User: What is the target, and where does the antibody sit on it?

Model: It is an acylphosphatase from Niastella yeongjuensis, possibly just one domain of the protein. The site combines loops, part of a helix and the edges of strands. All structures and binding outcomes here come from computation, not measurement.

User: The target sequence is: MEQTISITVIGLVQGVYYRQSTKEKALELGISGIVKNLPNGNVHILATGTAHQLDELVHWCKQGPPHAKVNSVNVEPMEKQVFMSFVIQRS

The starting antibody Fv is: VH: QVQLQQSRAELARPGASVKMSCKASGYTFTDFAMQWVKQRPGQALEWIGYIYPGDGDTKNNQKFKDKATLTADKSSSTAYMQLSSLTSDDSAVYYCARNHNDIIYWGQGTTLTVSS VL: DIVLTQSPAILSVTPGDSVSLSCRASQSVDDEFHWYQQRSHESPRLLITYATILQSGIPSRFSGNGSGTDFTLNINSVETEDFGMYFCQQDRRGLWTFGGGTKLEIK

Structure prediction before any mutation:
Amino acid sequence: MEQTISITVIGLVQGVYYRQSTKEKALELGISGIVKNLPNGNVHILATGTAHQLDELVHWCKQGPPHAKVNSVNVEPMEKQVFMSFVIQRS
Amino acid sequence: QVQLQQSRAELARPGASVKMSCKASGYTFTDFAMQWVKQRPGQALEWIGYIYPGDGDTKNNQKFKDKATLTADKSSSTAYMQLSSLTSDDSAVYYCARNHNDIIYWGQGTTLTVSS
Amino acid sequence: DIVLTQSPAILSVTPGDSVSLSCRASQSVDDEFHWYQQRSHESPRLLITYATILQSGIPSRFSGNGSGTDFTLNINSVETEDFGMYFCQQDRRGLWTFGGGTKLEIK
């Protein structure tokens, strides 16, 4: 059973290839969704997958890529959404 | 508006060192890596390396490992590149650049001429 | 290291011709790939980011396509101002490489 979550990543997370690394991790896990930079400096993710896949993604988000400094990861359940793949929403 | 303002043209002798600068404005300097690029007249662009000003971490193209030293001063929002043991092969235009939210910004370039 | 190979090295055309410039990466760069124009004695000018995104102020006769390893820059109906050098670039994980360039020249 697949579900959708909203993940907000707070910290030094833009300019460190966070979105690109998230896409790689999500595809590795079989997760679909979207990741984008927010104007406030945070990274936002909508992710659809199984509970296990999504738990793995959230765990990874707490560390992120090498130059990221993640302060917090906020997760909220969402109404299920279907995505064709995992994509970066570019500005 | 993001701007990268580079220091003036330099004239140097073989064996000397030069330090050039790239002053950033219009964004938070420490949030993004600063890239450095070399271009000799009529040649392709060559990546030198980057610095993350927030933590000072650097990565250099192996070709430039012993040639270029990258530093940053957070208080002045300025990145620096020092070139050592200059030879005529170092005569080139040097650019700073960065990818800021999927837009790539370039400085205007600093011309270095190394001649005896 | 990711190597970018541009072809052809020189492309001689008449204004009004439509042309395609090729760049091939030695391994996948996904869409982290950009095109530049450089006229004589000028700084590089960014044309296309992320393989397909036309930059502000760049004429619509320019377009890009491709992903992964094979990328193309298209110029529909070349104008006299388009002659010069064209470079491709990849920037995966901030580790940049550039292609050797294609010279677009008249005739």

How do they meet?

Model: Numbering runs sequentially along each chain. Antibody residues carry HC (heavy) or LC (light); all others are the target's. HC loops reach Gly15, Asn37 and His67, LC loops reach Tyr17 and Gln20, and salt bridges engage Arg19, Lys23, Glu24 and Arg90. Each candidate is compared with the parent, the best design so far.

User: Is predicted binding worse or better with histidine in place of both HC Phe32 and HC Asn101, and tryptophan in place of LC Asp30?

Model: Far worse, with no reliable pose. In the parent, HC Phe32 packs on Gly15, HC Asn101 hydrogen-bonds to Asn37, and LC Asp30 pairs with Lys23. Tryptophan cannot form that salt bridge, though any of the swaps could be responsible.

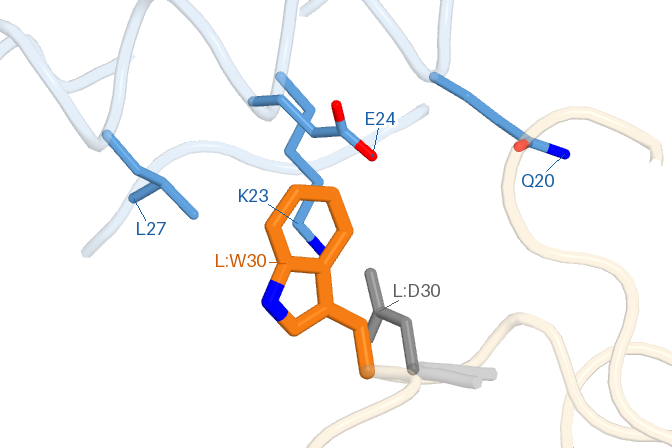
Tryptophan in place of LC Asp30 near Gln20, Lys23 and Glu24, with old side chains gray, new ones orange and target residues blue. The close-ups each come from a single predicted structure, whose polar contacts are dashed; only those that persist from model to model count as bonds in the text.

User: Do asparagine in place of HC Tyr50, arginine in place of LC Tyr50 and proline in place of LC Arg93 make a weaker or stronger partner?

Model: Much weaker, it is predicted, and the placement is uncertain. HC Tyr50 only grazes His67, but LC Tyr50 packs on Arg90, which another arginine might repel. Proline also forfeits LC Arg93's salt bridge to Glu24.

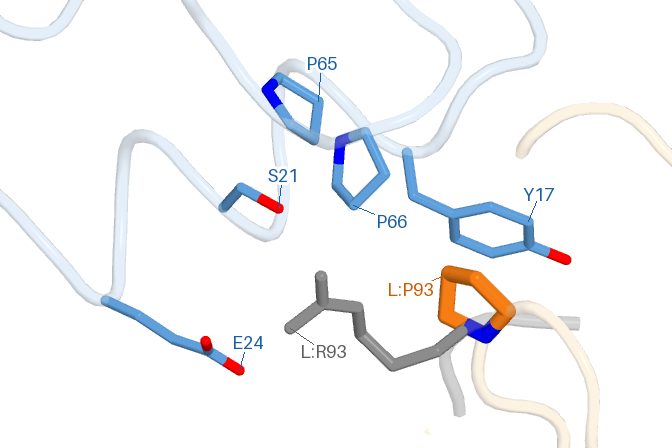
Proline in place of LC Arg93, overlaid on the parent's pose near Tyr17, Ser21 and Glu24.

User: How do histidine in place of HC Tyr52, tryptophan in place of HC Asp55 and leucine in place of LC Asp30 look?

Model: Very poor; predicted binding deteriorates, leaving no trustworthy pose. In CDR-H2, HC Tyr52 packs on His67 and bonds to Gly15's backbone, a reach histidine may lack. Tryptophan adds bulk beside His67 and Lys69, and leucine cannot pair with Lys23.

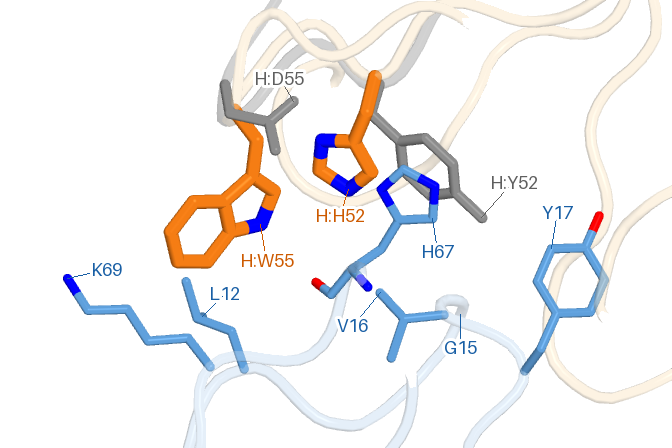
Histidine in place of HC Tyr52 and tryptophan in place of HC Asp55, near Gly15, His67 and Lys69.

User: Is binding enhanced by histidine in place of HC Tyr52 with glutamate in place of LC Tyr50?

Model: No, the prediction is greatly diminished, without a dependable pose. Glutamate could in principle pair with Arg90, but both swaps remove tyrosine rings, which pack on His67 and Arg90 respectively.

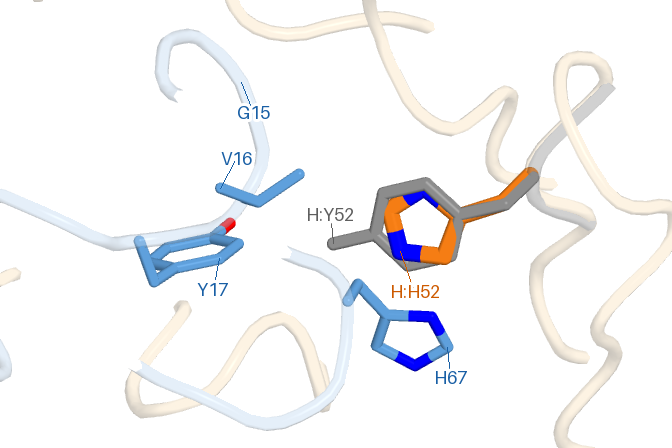
Histidine in place of HC Tyr52, overlaid on the parent's pose near Gly15 and His67.

User: What follows from tryptophan in place of HC Tyr52 and tyrosine in place of LC Asp31?

Model: Decline, predicted to be steep. No credible pose emerges. Tryptophan may be too large beside Gly15 and His67, while tyrosine gives up the CDR-L1 salt bridge to Arg90.

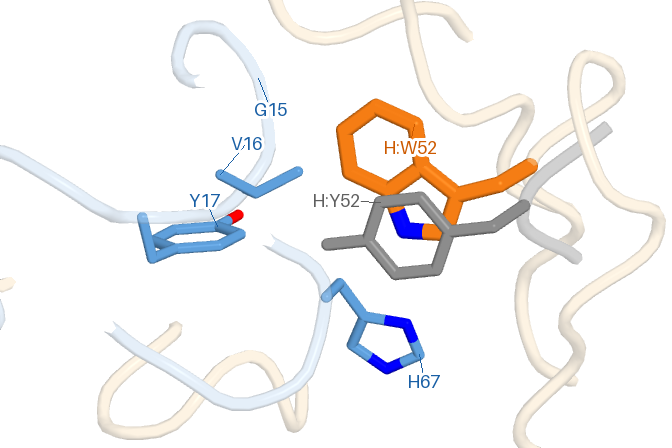
Tryptophan in place of HC Tyr52, overlaid on the parent's pose near Val16 and His67.

User: Are tyrosine in place of HC Ala33, aspartate in place of HC Asn101 and phenylalanine in place of LC Tyr50 neutral together?

Model: No, they are predicted to be beneficial, and this becomes the parent. Where alanine only brushes Gly15, HC Tyr33 packs on Tyr17 and His67 and hydrogen-bonds to the latter. In CDR-H3, HC Asp101 keeps the Asn37 bond and adds a salt bridge to Arg19. LC Phe50 still packs on Arg90. Filling space and matching charge could both contribute.

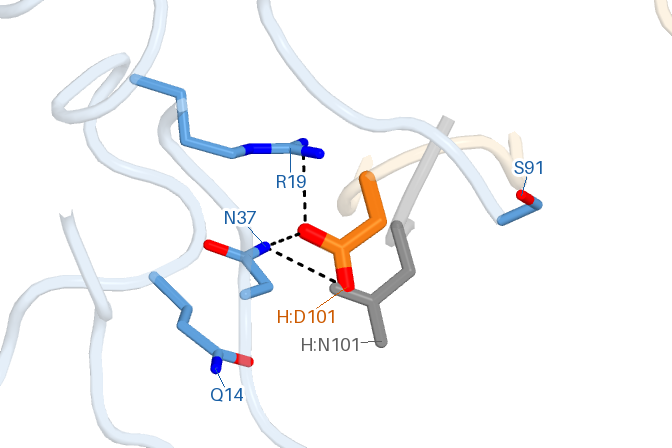
Aspartate in place of HC Asn101, near Arg19 and Asn37.

User: Is binding worse or better with glutamate in place of HC Asp101, tyrosine in place of LC Asp91 and lysine in place of LC Arg93?

Model: Far worse, as modelled, with no settled pose. Two swaps keep charge but alter reach, perhaps disturbing HC Asp101's links to Arg19 and Asn37 or LC Arg93's to Glu24. The third puts a ring where LC Asp91 bonds to Tyr17.

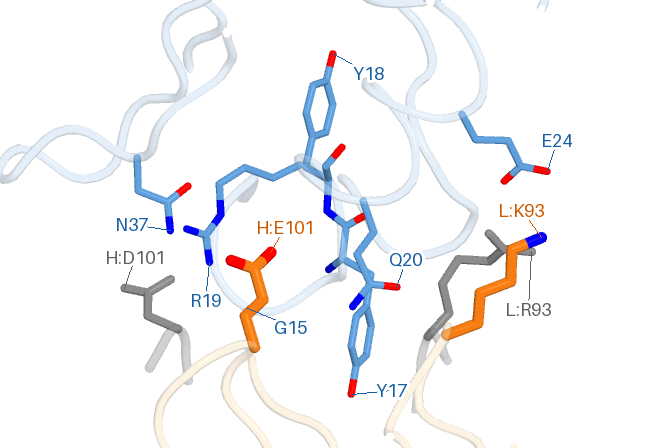
Glutamate in place of HC Asp101 and lysine in place of LC Arg93, overlaid on the parent's pose near Arg19, Glu24 and Asn37.

User: Is the partner weaker or stronger with methionine in place of HC Tyr52, alanine in place of HC Asp101 and serine in place of LC Phe50?

Model: Much weaker, the prediction suggests, and it cannot be placed reliably. The rings against Val16, His67 and Arg90 are gone, and alanine offers nothing polar to Arg19 or Asn37.

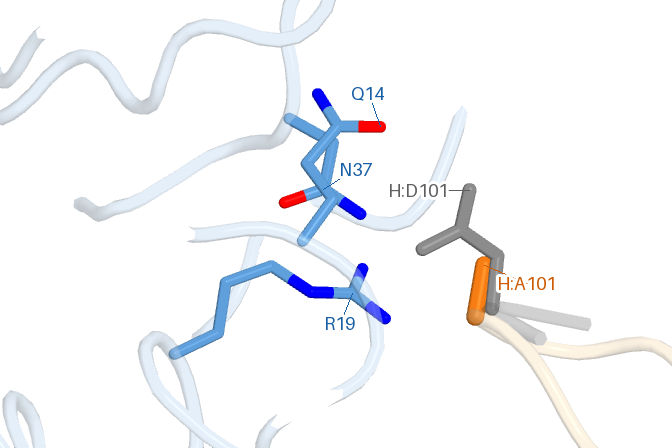
Alanine in place of HC Asp101, near Gln14, Arg19 and Asn37.

User: How do isoleucine in place of HC Tyr33, glutamine in place of HC Asn99 and serine in place of HC His100 look?

Model: Very poor; computed binding falls and the pose is uncertain. Isoleucine cannot reproduce tyrosine's hydrogen bond to His67, one possible cause. In the parent, HC Asn99 bonds to Tyr17, while HC His100 just skims Gln14 and Gly15.

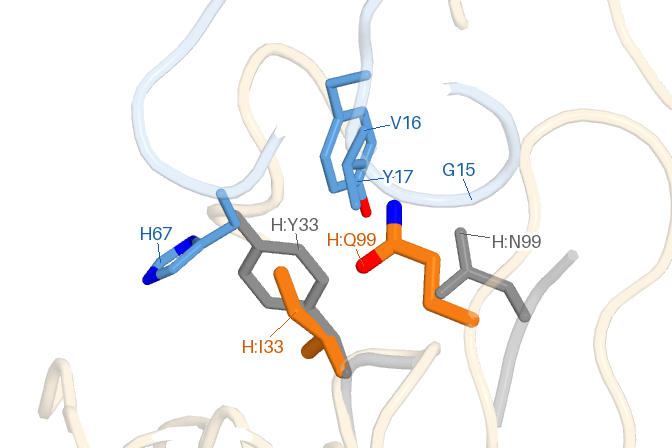
Isoleucine in place of HC Tyr33 and glutamine in place of HC Asn99, overlaid on the parent's pose near Tyr17 and His67.

User: Is binding enhanced by glutamate in place of both HC Asp102 and LC Asp91, with asparagine in place of LC Phe50?

Model: No, it is predicted to be essentially unaltered, so the parent stays. The longer HC Glu102 gains salt bridges to Arg19 and Arg90, and LC Asn50 still packs on Arg90. However, LC Glu91 loses the Tyr17 bond and LC Glu32 its Arg90 bridge. Gains and losses may cancel.

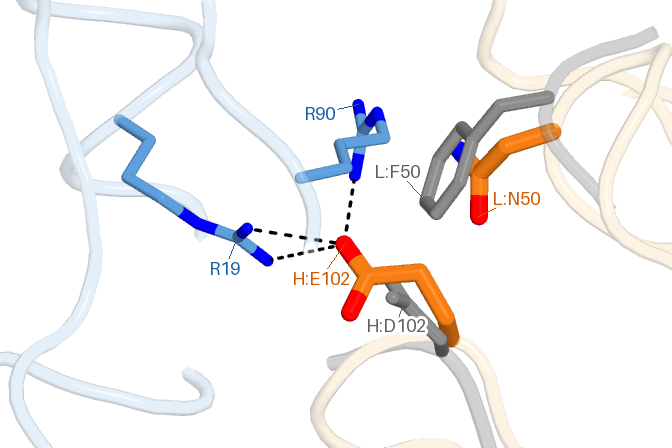
Glutamate in place of HC Asp102 and asparagine in place of LC Phe50, near Arg19 and Arg90.

User: A verdict on leucine in place of HC Phe32, aspartate in place of HC Tyr52 and tryptophan in place of LC Asp91?

Model: Decline, and a large one in the prediction, with no convincing pose. Rings disappear from beside Gly15, Val16 and His67, while tryptophan may crowd Tyr17.

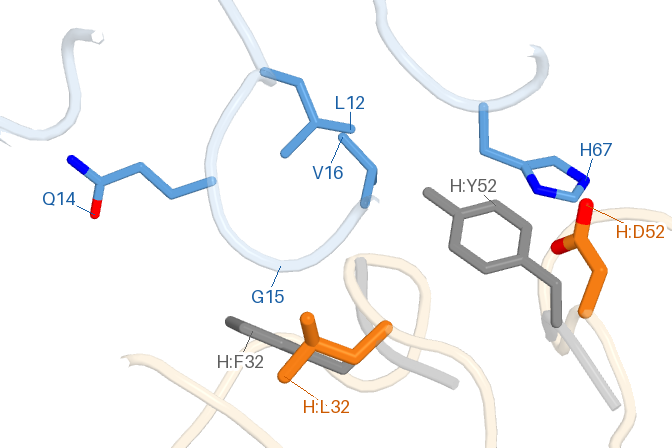
Aspartate in place of HC Tyr52 and leucine in place of HC Phe32, overlaid on the parent's pose near Gly15, Val16 and His67.

User: Is it neutral to put aspartate in place of LC Glu32, glutamate in place of LC Asp91 and serine in place of LC Gly94?

Model: No, it is predicted to be highly detrimental. The shorter LC Asp32 loses the bonds to Gln20 and Arg90. In CDR-L3, LC Glu91 hardly reaches Tyr17, and LC Ser94 packs on it without glycine's backbone hydrogen bond. These similar-looking swaps seem to loosen the hold around Tyr17.

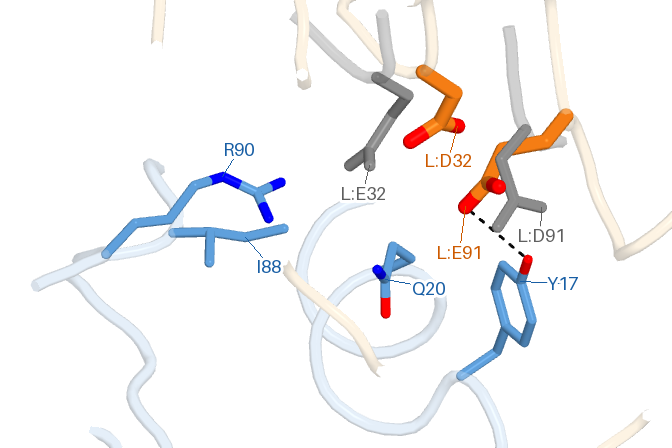
Aspartate in place of LC Glu32 and glutamate in place of LC Asp91, near Tyr17, Gln20 and Arg90.

User: Is binding worse or better with aspartate in place of HC Phe32, phenylalanine in place of HC Tyr52 and glutamine in place of HC Asn99?

Model: Better, by prediction, giving a new parent. HC Phe52 keeps the packing on Val16 and His67, so the hydroxyl seems dispensable. HC Gln99 keeps the Tyr17 bond, and HC Asp32 largely leaves Gly15. Nearby, HC His100 now packs on Gln14 and HC Asp101 bonds to Val16's backbone. CDR-H3 may sit more snugly, though no single swap earns the credit.

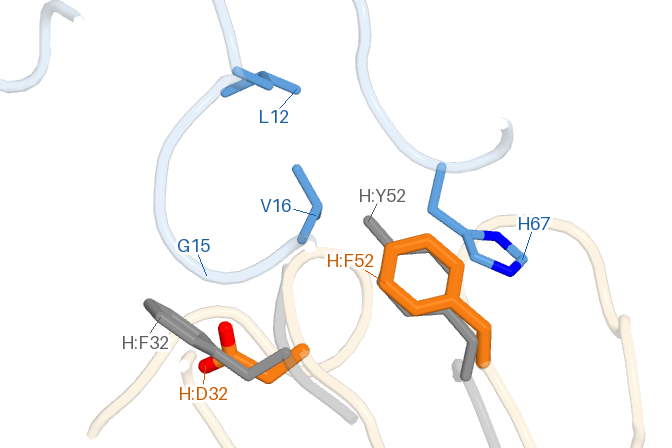
Phenylalanine in place of HC Tyr52 and aspartate in place of HC Phe32, near Gly15, Val16 and His67.

User: Do glutamate in place of both HC Asp55 and HC Asp57, and tyrosine in place of LC Asp91, make a weaker or stronger partner?

Model: Far weaker, as computed. Both glutamates still bond to His67, but LC Tyr91 loses the bond and packing with Tyr17. The links from HC Asp101 to Asn37 and LC Glu32 to Arg90 also vanish, suggesting a wider disturbance.

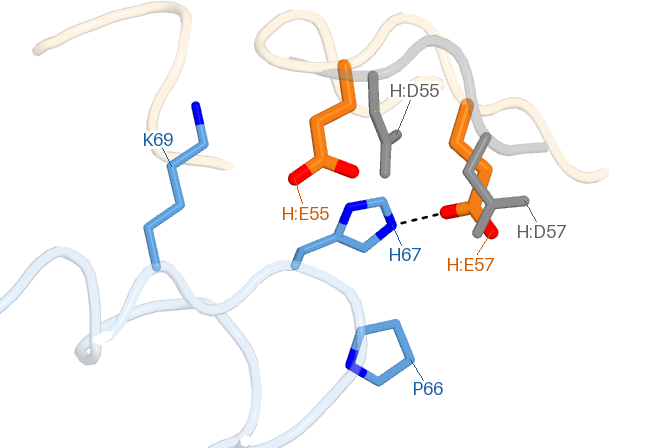
Glutamate in place of both HC Asp55 and HC Asp57, near Pro66, His67 and Lys69.

User: How do isoleucine in place of LC Glu32 and tyrosine in place of LC Phe50 look?

Model: Promising: predicted binding improves, and this becomes the parent. LC Ile32 trades a salt bridge to Arg90 for packing on Tyr17 and Gln20. The restored LC Tyr50 packs on Arg90 and adds a hydrogen bond to it. Plausibly, Tyr17 gains nonpolar cover while Arg90 keeps a polar partner.

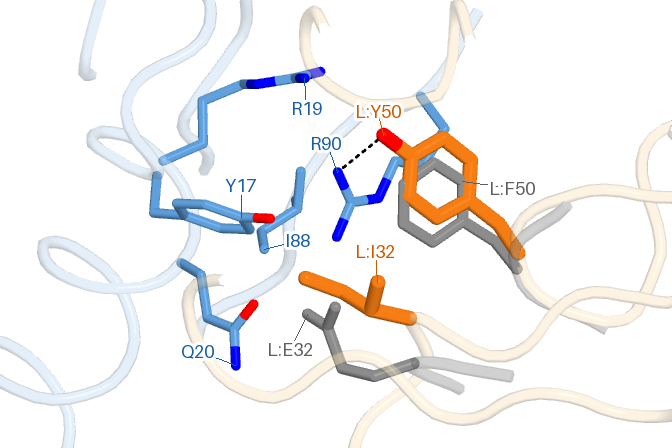
Isoleucine in place of LC Glu32 and tyrosine in place of LC Phe50, near Tyr17, Gln20 and Arg90.

User: Is binding enhanced by alanine in place of HC Tyr33, leucine in place of LC Ile53 and lysine in place of LC Arg93?

Model: No, it is predicted to diminish. LC Leu53 gains packing on Arg90 and LC Lys93 keeps the Glu24 bridge. But alanine loses tyrosine's grip on Tyr17 and His67, and LC Ile32's packing and LC Asp91's bond to Tyr17 lapse too, probably outweighing the gains.

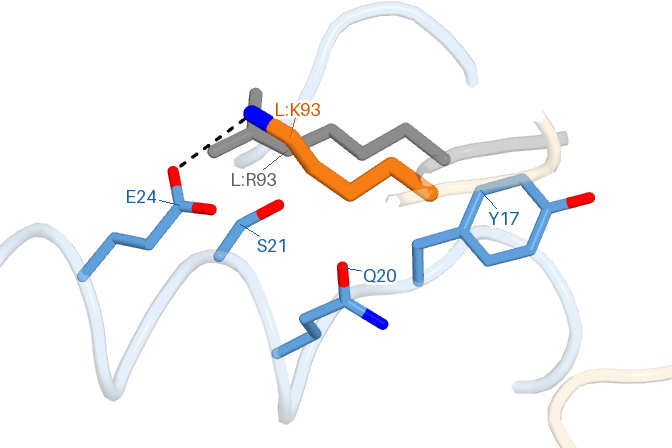
Lysine in place of LC Arg93, near Tyr17, Gln20 and Glu24.

User: What comes of glutamate in place of LC Asp91 and aspartate in place of LC Gly94?

Model: Decline, predicted to be severe. LC Glu91 holds Tyr17 this time, but LC Asp94 packs on it without the backbone bond. LC Asp31 and LC Tyr50 also lose their bonds to Arg90. A side chain at LC position 94 may shift the fit.

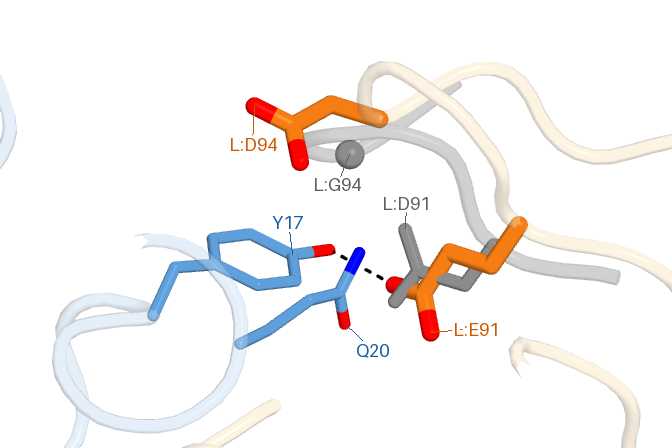
Glutamate in place of LC Asp91 and aspartate in place of LC Gly94 near Tyr17 and Gln20, with the parent overlaid on the new pose.

User: Are glycine in place of HC Asp31, tyrosine in place of HC Asp101 and valine in place of LC Ile32 neutral?

Model: No, they are expected to be very detrimental. HC position 31 makes only slight contact either way. HC Tyr101 engages Gln14 but abandons Gly15, Arg19 and Asn37, and the smaller LC Val32 stops packing on Tyr17 and Gln20. Both losses probably matter.

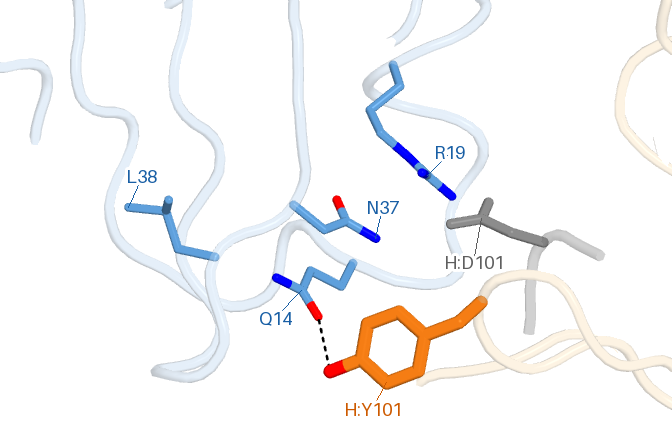
Tyrosine in place of HC Asp101 near Gln14, Arg19 and Asn37, with the parent overlaid on the new pose.

User: Which design is best overall?

Model: The current parent, predicted to bind far better than the start, with a confidently modelled interface. It carries forward HC Asp32, HC Tyr33, HC Phe52, HC Gln99, HC Asp101 and LC Ile32, with LC Tyr50 restored.

Its sequence is: VH: QVQLQQSRAELARPGASVKMSCKASGYTFTDDYMQWVKQRPGQALEWIGYIFPGDGDTKNNQKFKDKATLTADKSSSTAYMQLSSLTSDDSAVYYCARQHDDIIYWGQGTTLTVSS VL: DIVLTQSPAILSVTPGDSVSLSCRASQSVDDIFHWYQQRSHESPRLLITYATILQSGIPSRFSGNGSGTDFTLNINSVETEDFGMYFCQQDRRGLWTFGGGTKLEIK

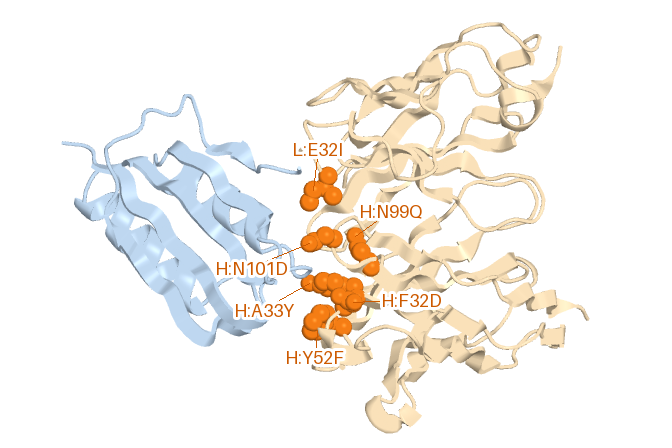
The final complex, with the target pale blue, the antibody pale orange and side chains differing from the start as orange spheres.

User: What does this target want from a binder?

Model: The predictions favor enclosing Tyr17 with packing from HC Tyr33 and LC Ile32, and hydrogen bonds from HC Gln99, LC Asp91 and the backbone of LC Gly94. Around His67 they favor six-membered aromatic rings at HC positions 33, 50 and 52, alongside a hydrogen bond from HC Asp57.

They also favor matched charges: a short acid at HC position 101 for Arg19 and Asn37, LC Asp31 with LC Tyr50 for Arg90, and a base at LC position 93 for Glu24.

They disfavor bulky rings at LC position 91 or HC position 101, side chains at LC position 94, and shrinking HC Tyr33 or LC Ile32. Because every candidate combines swaps, these preferences are inferences, and even swaps that preserve charge call for caution.